# A nanobody against a DUF3088 domain-containing protein

Asp58 projects from a helix of the target, a DUF3088 domain-containing protein from Pseudodesulfovibrio, and places a negative charge beside a nonpolar patch formed by Ile4, Phe6, Val45, Ala55 and Val59. All structures and outcomes described here are model-based predictions, and none has been tested experimentally.

Target sequence: MKDILFLLRGDFTKDTIGPFYCPDCIALEGILSYFPELREKINVVYVDYDQPRKALVDVLGEENQSCPALVLANPAQAGGLGITVKKSQFRSFLDDQKDILHYLHQIHGTSRAAS

Starting nanobody sequence: QVQLQQSGGGLVQAGGSLRLSCAASGRLSSLHVIGWFRQAPGKEREFVGGISFILEEITYADSVRGRFTISRDDAKATVYLQMNSLKPEDTAVYYCATPRDGSFKIREGGDYIWGQGTQVTVSS

The two are predicted to dock like this:
């Protein structure tokens, strides 16, 4: 089983105002653009802005619908990385964009952000 | 919008086997899940089994467990329903379906894109 990276599909409206993109998700899109082979290592799933975000609900429950989110196939791989692993009733996940980027760097060898 | 094209089906004696096919117009992984349903005359459409491509899970209704098998061919973008040990009560129009709303699971009352249906008739 692969990790699942949930991203908001770009160009959405919010309370009939827009268009917008998700700023936290755009960093992940940038990494996917630089490291396209990553799409073969993890499942990248796009969801629309409006809730309920059915795919997220199916995996993480109604209370955990934020994007970006990385659902961990093997939570032990996140151990010792200094990132916050959250738990739903069924799955462990990361919901902080910086934690997700750090995880991808450590586990899949993507570049890290310049400080 | 994805399209689901079904094939297979027909008339078979009780105890026989048939294989149904459901070919998607795009990659199977892009659909997240495909479900099989059936509807006998005068009855409501009922769930038969489903395959989640992202969660890597296959589920079956109790009435068909052990007799029906779902498989996939990614190169052909096709899901199969292998039906063995067929009984007259398996007679129905069989449909494959995928959720319109991006769900990873098949649910009662969901909004689906449906295949065109395939008649299966099992004679005694």
């Amino acid at each position: 089983m692969k990790d699942i990276l949930f991203l908001l599909r770009g160009d959405f409206t919010k309370d009939t105002i827009g268009p917008f993109y998700c700023p936290d998700c755009i960093a992940l899109e940038g990494i996917l653009s630089y490291f396209p082979e990553l799409r073969e290592k993890i499942n990248v799933v796009y969801v629309d802005y409006d809730q309920p975000r059915k795919a997220l609900v199916d995996v993480l429950g109604e209370e955990n619908q934020s994007c970006p989110a990385l659902v961990l196939a093997n939570p032990a791989q996140a151990g010792g990385l200094g990132i916050t692993v959250k738990k739903s009733q069924f799955r462990s996940f990361l919901d902080d964009q910086k934690d997700i980027l750090h995880y991808l760097h450590q586990i899949h060898g993507t570049s890290r952000a310049a400080s | 919008q994805v399209q689901l094209q079904q094939s297979g089906g027909g008339l078979v004696q009780a105890g026989g086997s048939l294989r149904l096919s459901c070919a998607a117009s795009g990659r199977l992984s892009s659909l997240h899940v495909i479900g099989w349903f059936r509807q006998a005359p005068g009855k409501e459409r009922e769930f038969v089994g489903g395959i989640s491509f992202i969660l890597e899970e296959i589920t079956y209704a109790d009435s068909v467990r052990g007799r029906f098998t779902i498989s996939r061919d990614d190169a052909k973008a096709t899901v199969y329903l292998q039906m063995n040990s067929l009984k007259p009560e398996d007679t129905a129009v069989y449909y494959c379906a995928t959720p319109r709303d991006g769900s990873f699971k098949i649910r009662e009352g969901g909004d689906y894109i449906w295949g065109q249906g395939t008649q299966v008739t099992v004679s005694s």

Residues are numbered sequentially along each chain, without an antibody numbering scheme. The nanobody's CDR3 meets target Asp58 through Phe104, Lys105 and Arg107, and target Lys54 through Asp101. In CDR2, binder Ile54 lies against target Ile4 and Asn43, and binder Glu56 against target Met1. Each candidate carries mutations made in the incumbent, the best design so far, and is compared with it.

## CDR3 and the target helix

D101G is predicted to destabilize the complex. Binder Asp101 rests against target Lys54 and forms a salt bridge with it. Glycine removes the side chain and probably loosens the loop, and the candidate has no reliable modelled pose.

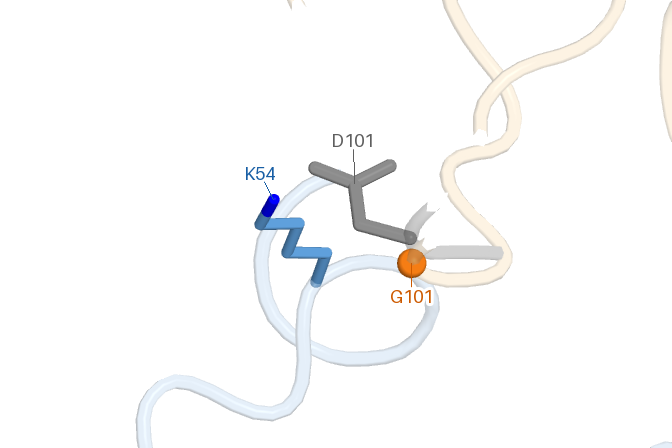
D101G near target Lys54, with the old side chain in gray, the new one in orange and target residues in blue. In every panel, a dashed line is a polar contact in that particular model; only those that persist from model to model count as bonds in the text.

One would expect S103D/K105P to bind far more weakly than the incumbent. Binder Ser103 grazes target Lys54 and Asp58, while Lys105 lies against Asp58 and hydrogen-bonds to it through its backbone. Aspartate brings a like charge toward Asp58, and proline has no amide hydrogen to donate. Either could explain why no convincing pose emerges.

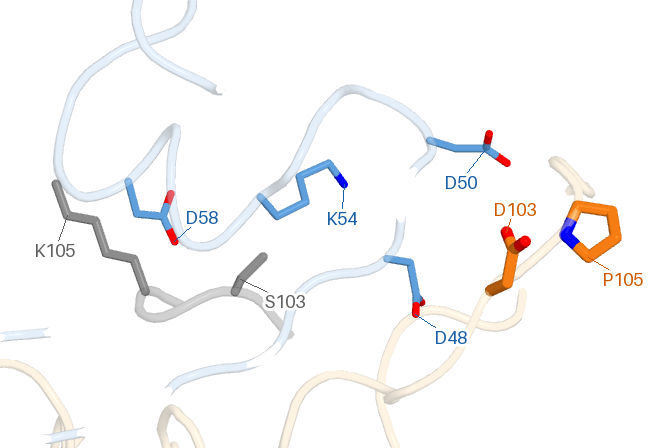
S103D/K105P laid onto the earlier design's pose, with target Asp48, Asp50, Lys54 and Asp58.

L55G/F104L is predicted to lower affinity. Binder Leu55, in CDR2, brushes target Met1, Ile4, Val59 and Arg91. Binder Phe104 covers target Phe6, Val45, Ala55, Asp58 and Val59, with a backbone hydrogen bond to Asp58. Both mutations remove nonpolar bulk and the pose becomes uncertain, but this pair cannot show which is responsible.

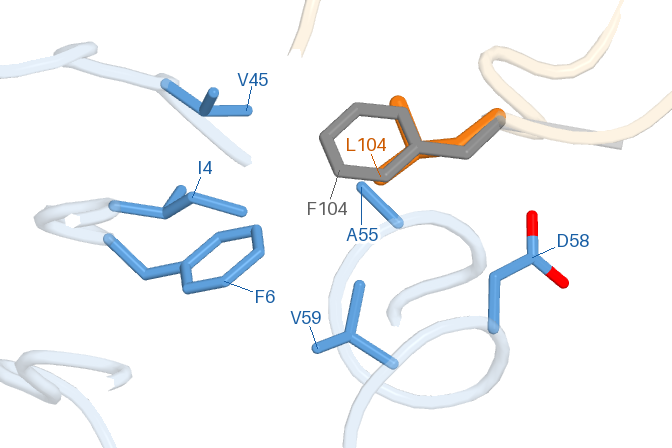
F104L with target Ile4, Phe6, Val45, Ala55, Asp58 and Val59.

S103D alone performs far worse than the incumbent in the predictions. The serine's light contact with target Lys54 and Asp58 gives way to no dependable pose, so the aspartate is damaging even without Pro105. Crowding or repulsion near Asp58 plausibly outweighs any attraction to Lys54.

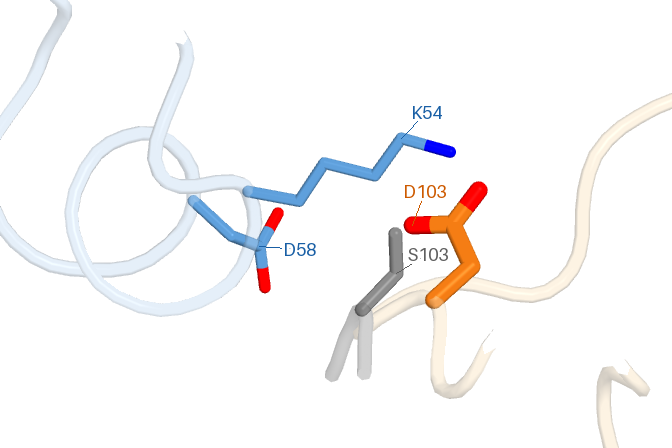
S103D beside target Lys54 and Asp58.

D101E is computed to make the complex less stable. Glutamate keeps the charge that pairs with target Lys54, yet the nanobody cannot be placed with confidence. Charge alone is evidently insufficient, and aspartate's shorter reach may suit the loop better.

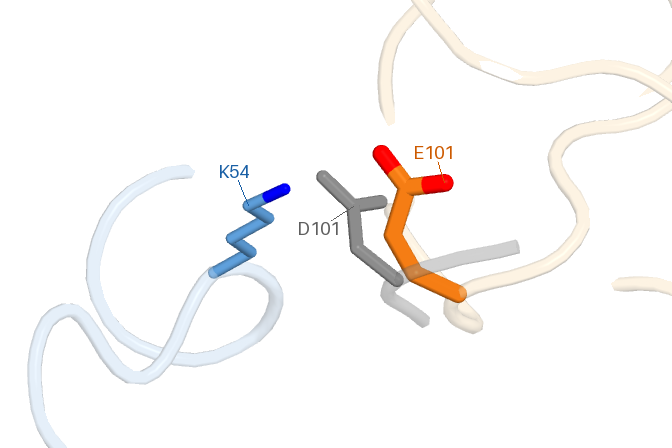
D101E beside target Lys54.

F104Q is expected to bind much more weakly. It exchanges the ring lying on target Phe6, Val45, Ala55 and Val59 for a polar amide, and no clear pose remains. Burying an amide there would probably cost hydrogen bonds to water that the patch cannot replace.

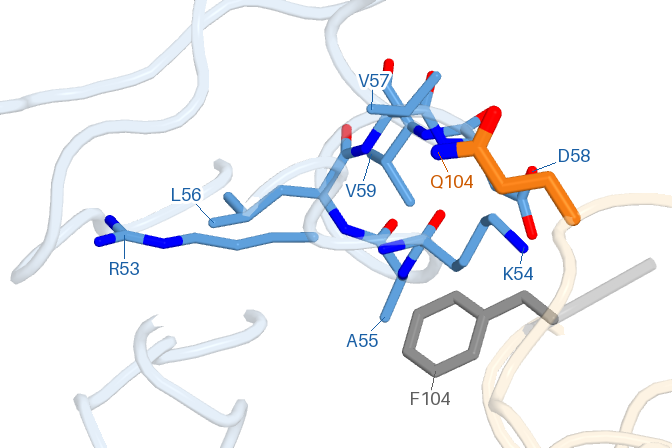
F104Q laid onto the earlier design's pose, with the target stretch from Arg53 to Val59.

K105L is predicted to preserve affinity, and the incumbent stays. Like the lysine, binder Leu105 lies against target Asp58 and makes the backbone hydrogen bond. The positive charge therefore seems dispensable, despite its acidic neighbor.

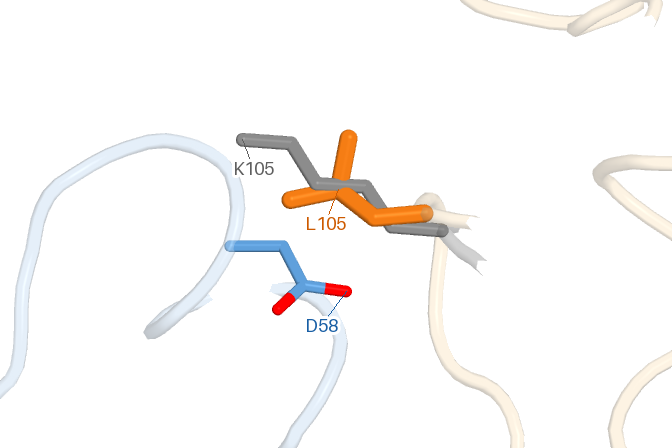
K105L against target Asp58.

F104Y fares far worse than the incumbent in the model. Tyrosine adds only a hydroxyl to the ring that occupies the target's nonpolar patch, but the pose is no longer well defined. The patch may lack both the room and a polar partner for that group.

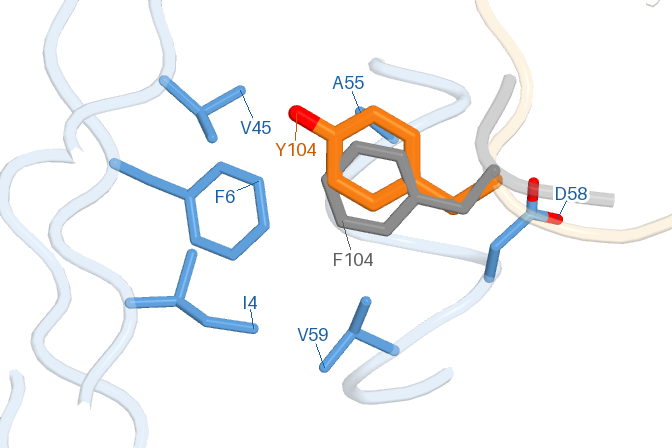
F104Y with target Ile4, Phe6, Val45, Ala55, Asp58 and Val59.

K105I is predicted to destabilize the complex. Binder Ile105 still touches target Asp58 but loses the backbone hydrogen bond, and a new bond from binder Glu56 to the backbone of target Met1 does not compensate. Isoleucine branches closer to the main chain than lysine or leucine, which may disturb the geometry that the Asp58 bond requires.

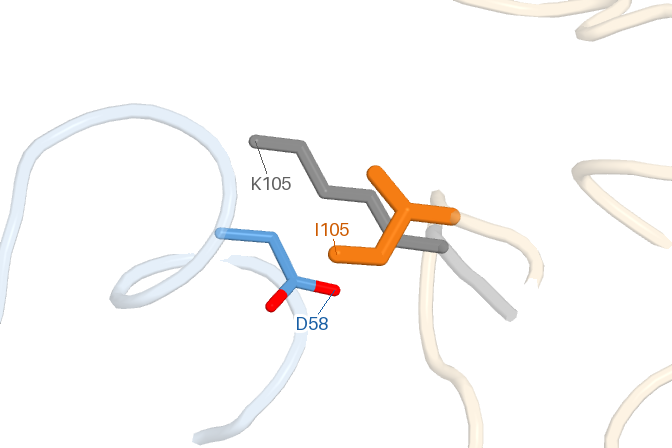
K105I against target Asp58.

## CDR2 and the edges of the site

One would expect L55D to bind far less tightly than the incumbent. Binder Leu55 makes only glancing contact with target Met1, Ile4, Val59 and Arg91, yet aspartate leaves no credible pose. Although Arg91 offers an opposite charge, the other neighbors are nonpolar and probably suit a carboxylate poorly.

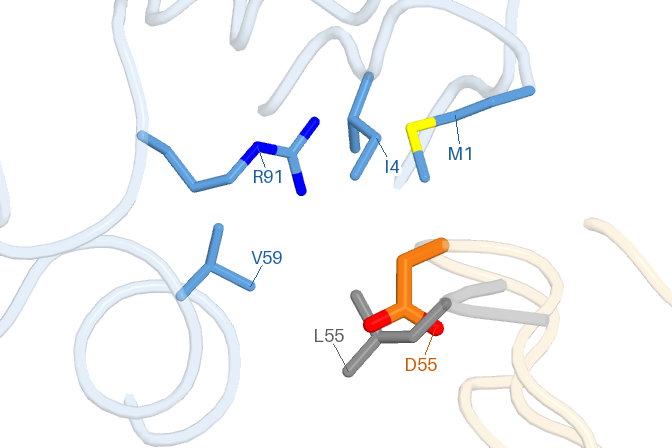
L55D with target Met1, Ile4, Val59 and Arg91.

L55M/R107N is classed as affinity-lowering by the predictions. Binder Met55 keeps the leucine's light contacts, whereas Asn107 gives up the arginine's salt bridge to target Asp58 and finds no lasting partner. The lost bridge is the likelier cause, though neither mutation is examined alone.

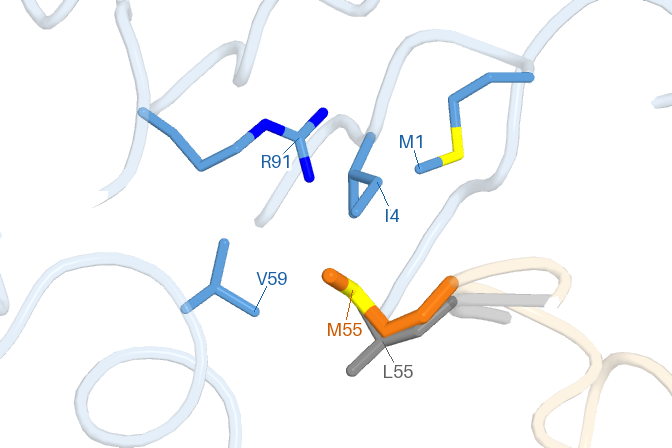
L55M with target Met1, Ile4, Val59 and Arg91.

S30D/S103G is predicted to perform better than the incumbent and takes its place. Binder residue 30, in CDR1, has no persistent target contact before or after. Gly103 skims target Ala55 as well as Lys54 and Asp58, while binder Asp101 loses its salt bridge to Lys54 but stays against that residue. Glycine may let the loop settle more comfortably on the helix, but the contacts do not clearly explain the gain or assign it to either mutation.

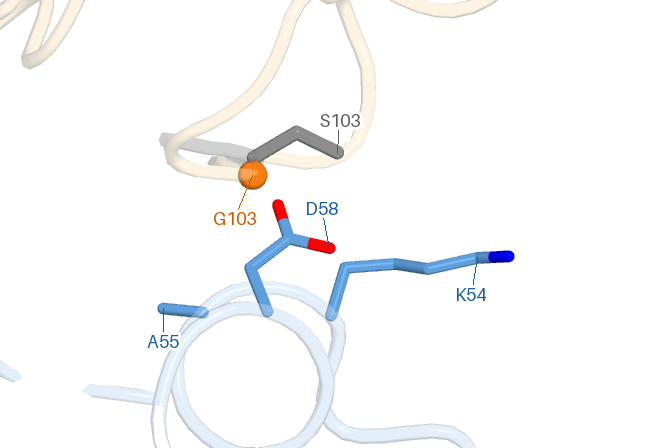
S103G beside target Lys54, Ala55 and Asp58.

L55N, made in this new incumbent, is computed to destabilize the complex severely. The leucine's slight contacts with target Met1, Ile4, Val59 and Arg91 give way to an unresolved pose. Since asparagine is neutral, charge alone is unlikely to explain the Asp55 result, and the position appears to need nonpolar character.

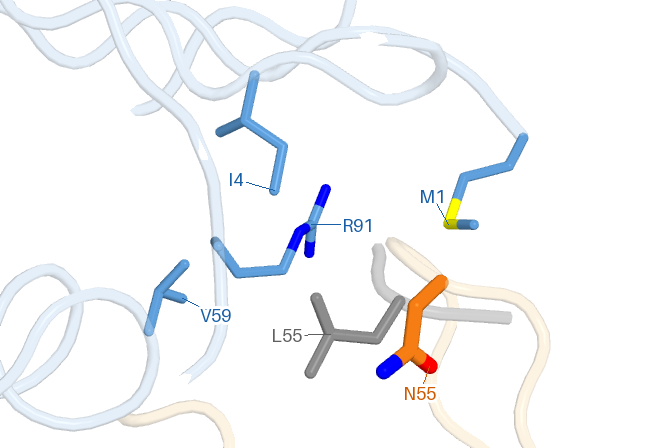
L55N with target Met1, Ile4, Val59 and Arg91.

## CDR3 and the nonpolar patch

F104R/R107K is expected to bind far more weakly than the incumbent. Arginine puts a charge where binder Phe104 covers target Phe6, Val45, Ala55 and Val59, and lysine shortens the side chain that bridges to Asp58. No trustworthy pose results. Burying the charge is a plausible cause, but the two effects cannot be separated.

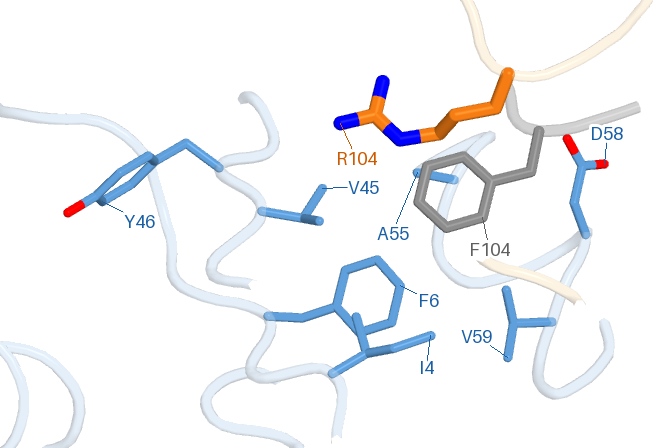
F104R with target Ile4, Phe6, Val45, Tyr46, Ala55, Asp58 and Val59.

F104P is predicted to lower affinity sharply and leaves the pose uncertain. Proline is nonpolar, but it probably cannot reach across the patch as phenylalanine does. It also lacks the amide hydrogen for a backbone bond to target Asp58.

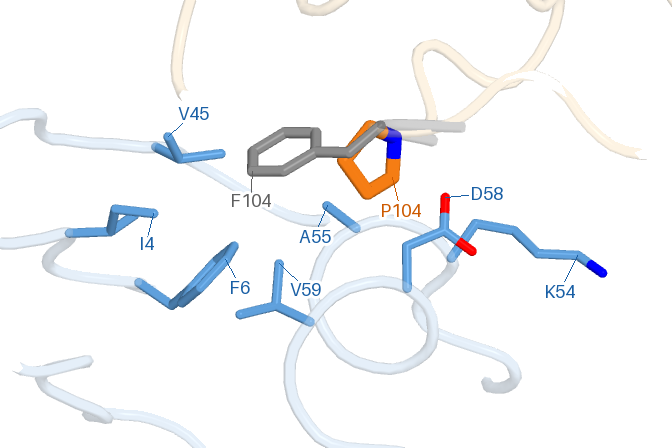
F104P laid onto the earlier design's pose, with target Ile4, Phe6, Val45, Lys54, Ala55, Asp58 and Val59.

D101S/G103P performs far worse than the incumbent in the model, with no settled pose. Serine shortens and neutralizes the side chain resting on target Lys54, while proline stiffens the loop where glycine passes Lys54, Ala55 and Asp58. Either could shift CDR3 off the helix.

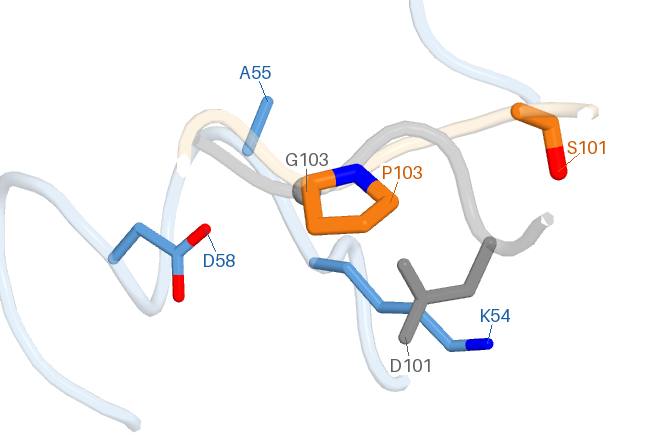
D101S/G103P beside target Lys54, Ala55 and Asp58.

F104L is predicted to stabilize the complex and becomes the incumbent. Binder Leu104 keeps the contacts with target Phe6 and Ala55 and the backbone bond to Asp58, but gives up Val45 and Val59. Binder Ile54 now reaches Val45, while a salt bridge between binder Glu57 and target Arg91 is lost. The smaller side chain may let CDR2 share the patch. The poorer result for L55G/F104L could thus reflect Gly55, or the absence of S30D/S103G.

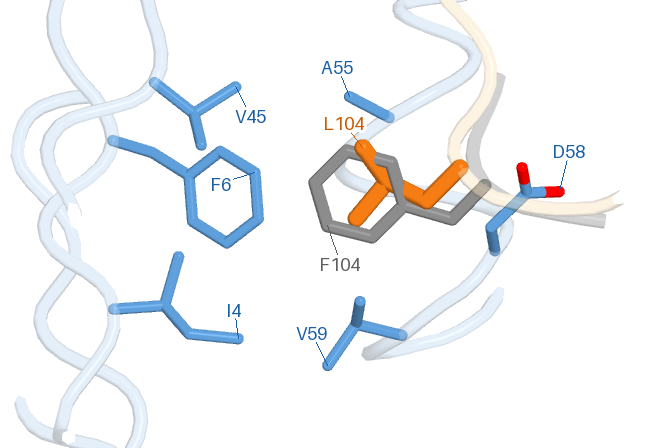
F104L with target Ile4, Phe6, Val45, Ala55, Asp58 and Val59.

## The interface as a whole

The best design overall carries S30D/S103G/F104L. It is predicted to be far better than the starting nanobody, with moderate confidence in the interface.

Its sequence is: QVQLQQSGGGLVQAGGSLRLSCAASGRLSDLHVIGWFRQAPGKEREFVGGISFILEEITYADSVRGRFTISRDDAKATVYLQMNSLKPEDTAVYYCATPRDGGLKIREGGDYIWGQGTQVTVSS

In this model, binder Asp30 forms a salt bridge with target Arg9, a contact not seen when the mutation first entered. Binder His32 lies on target Val45, and Glu56 hydrogen-bonds to the backbone of target Lys2. Like charges remain close between binder Arg27 and target Arg9, and between binder Arg107 and target Lys54.

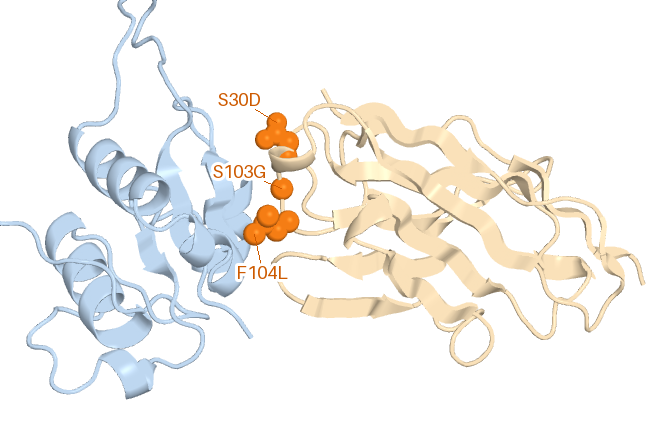
The whole final complex, with the target in pale blue, the binder in pale orange and side chains that differ from the start as orange spheres.

The predictions favor a binder that holds target Asp58 while covering the adjacent nonpolar patch. The hold comes from the backbone of binder residues 104 and 105 and from the Arg107 salt bridge. Position 104 needs a hydrophobic side chain, with leucine preferred to phenylalanine alongside Asp30 and Gly103. Position 105 accepts lysine or leucine. Around this core, the favored designs keep Asp101 against target Lys54, a small residue at 103, Ile54 on the target strands and nonpolar Leu55 at the rim.

The predictions argue against polar or charged groups at binder positions 55 and 104, aspartate at 103, glycine or glutamate at 101, isoleucine at 105, and proline where CDR3 runs along the target helix.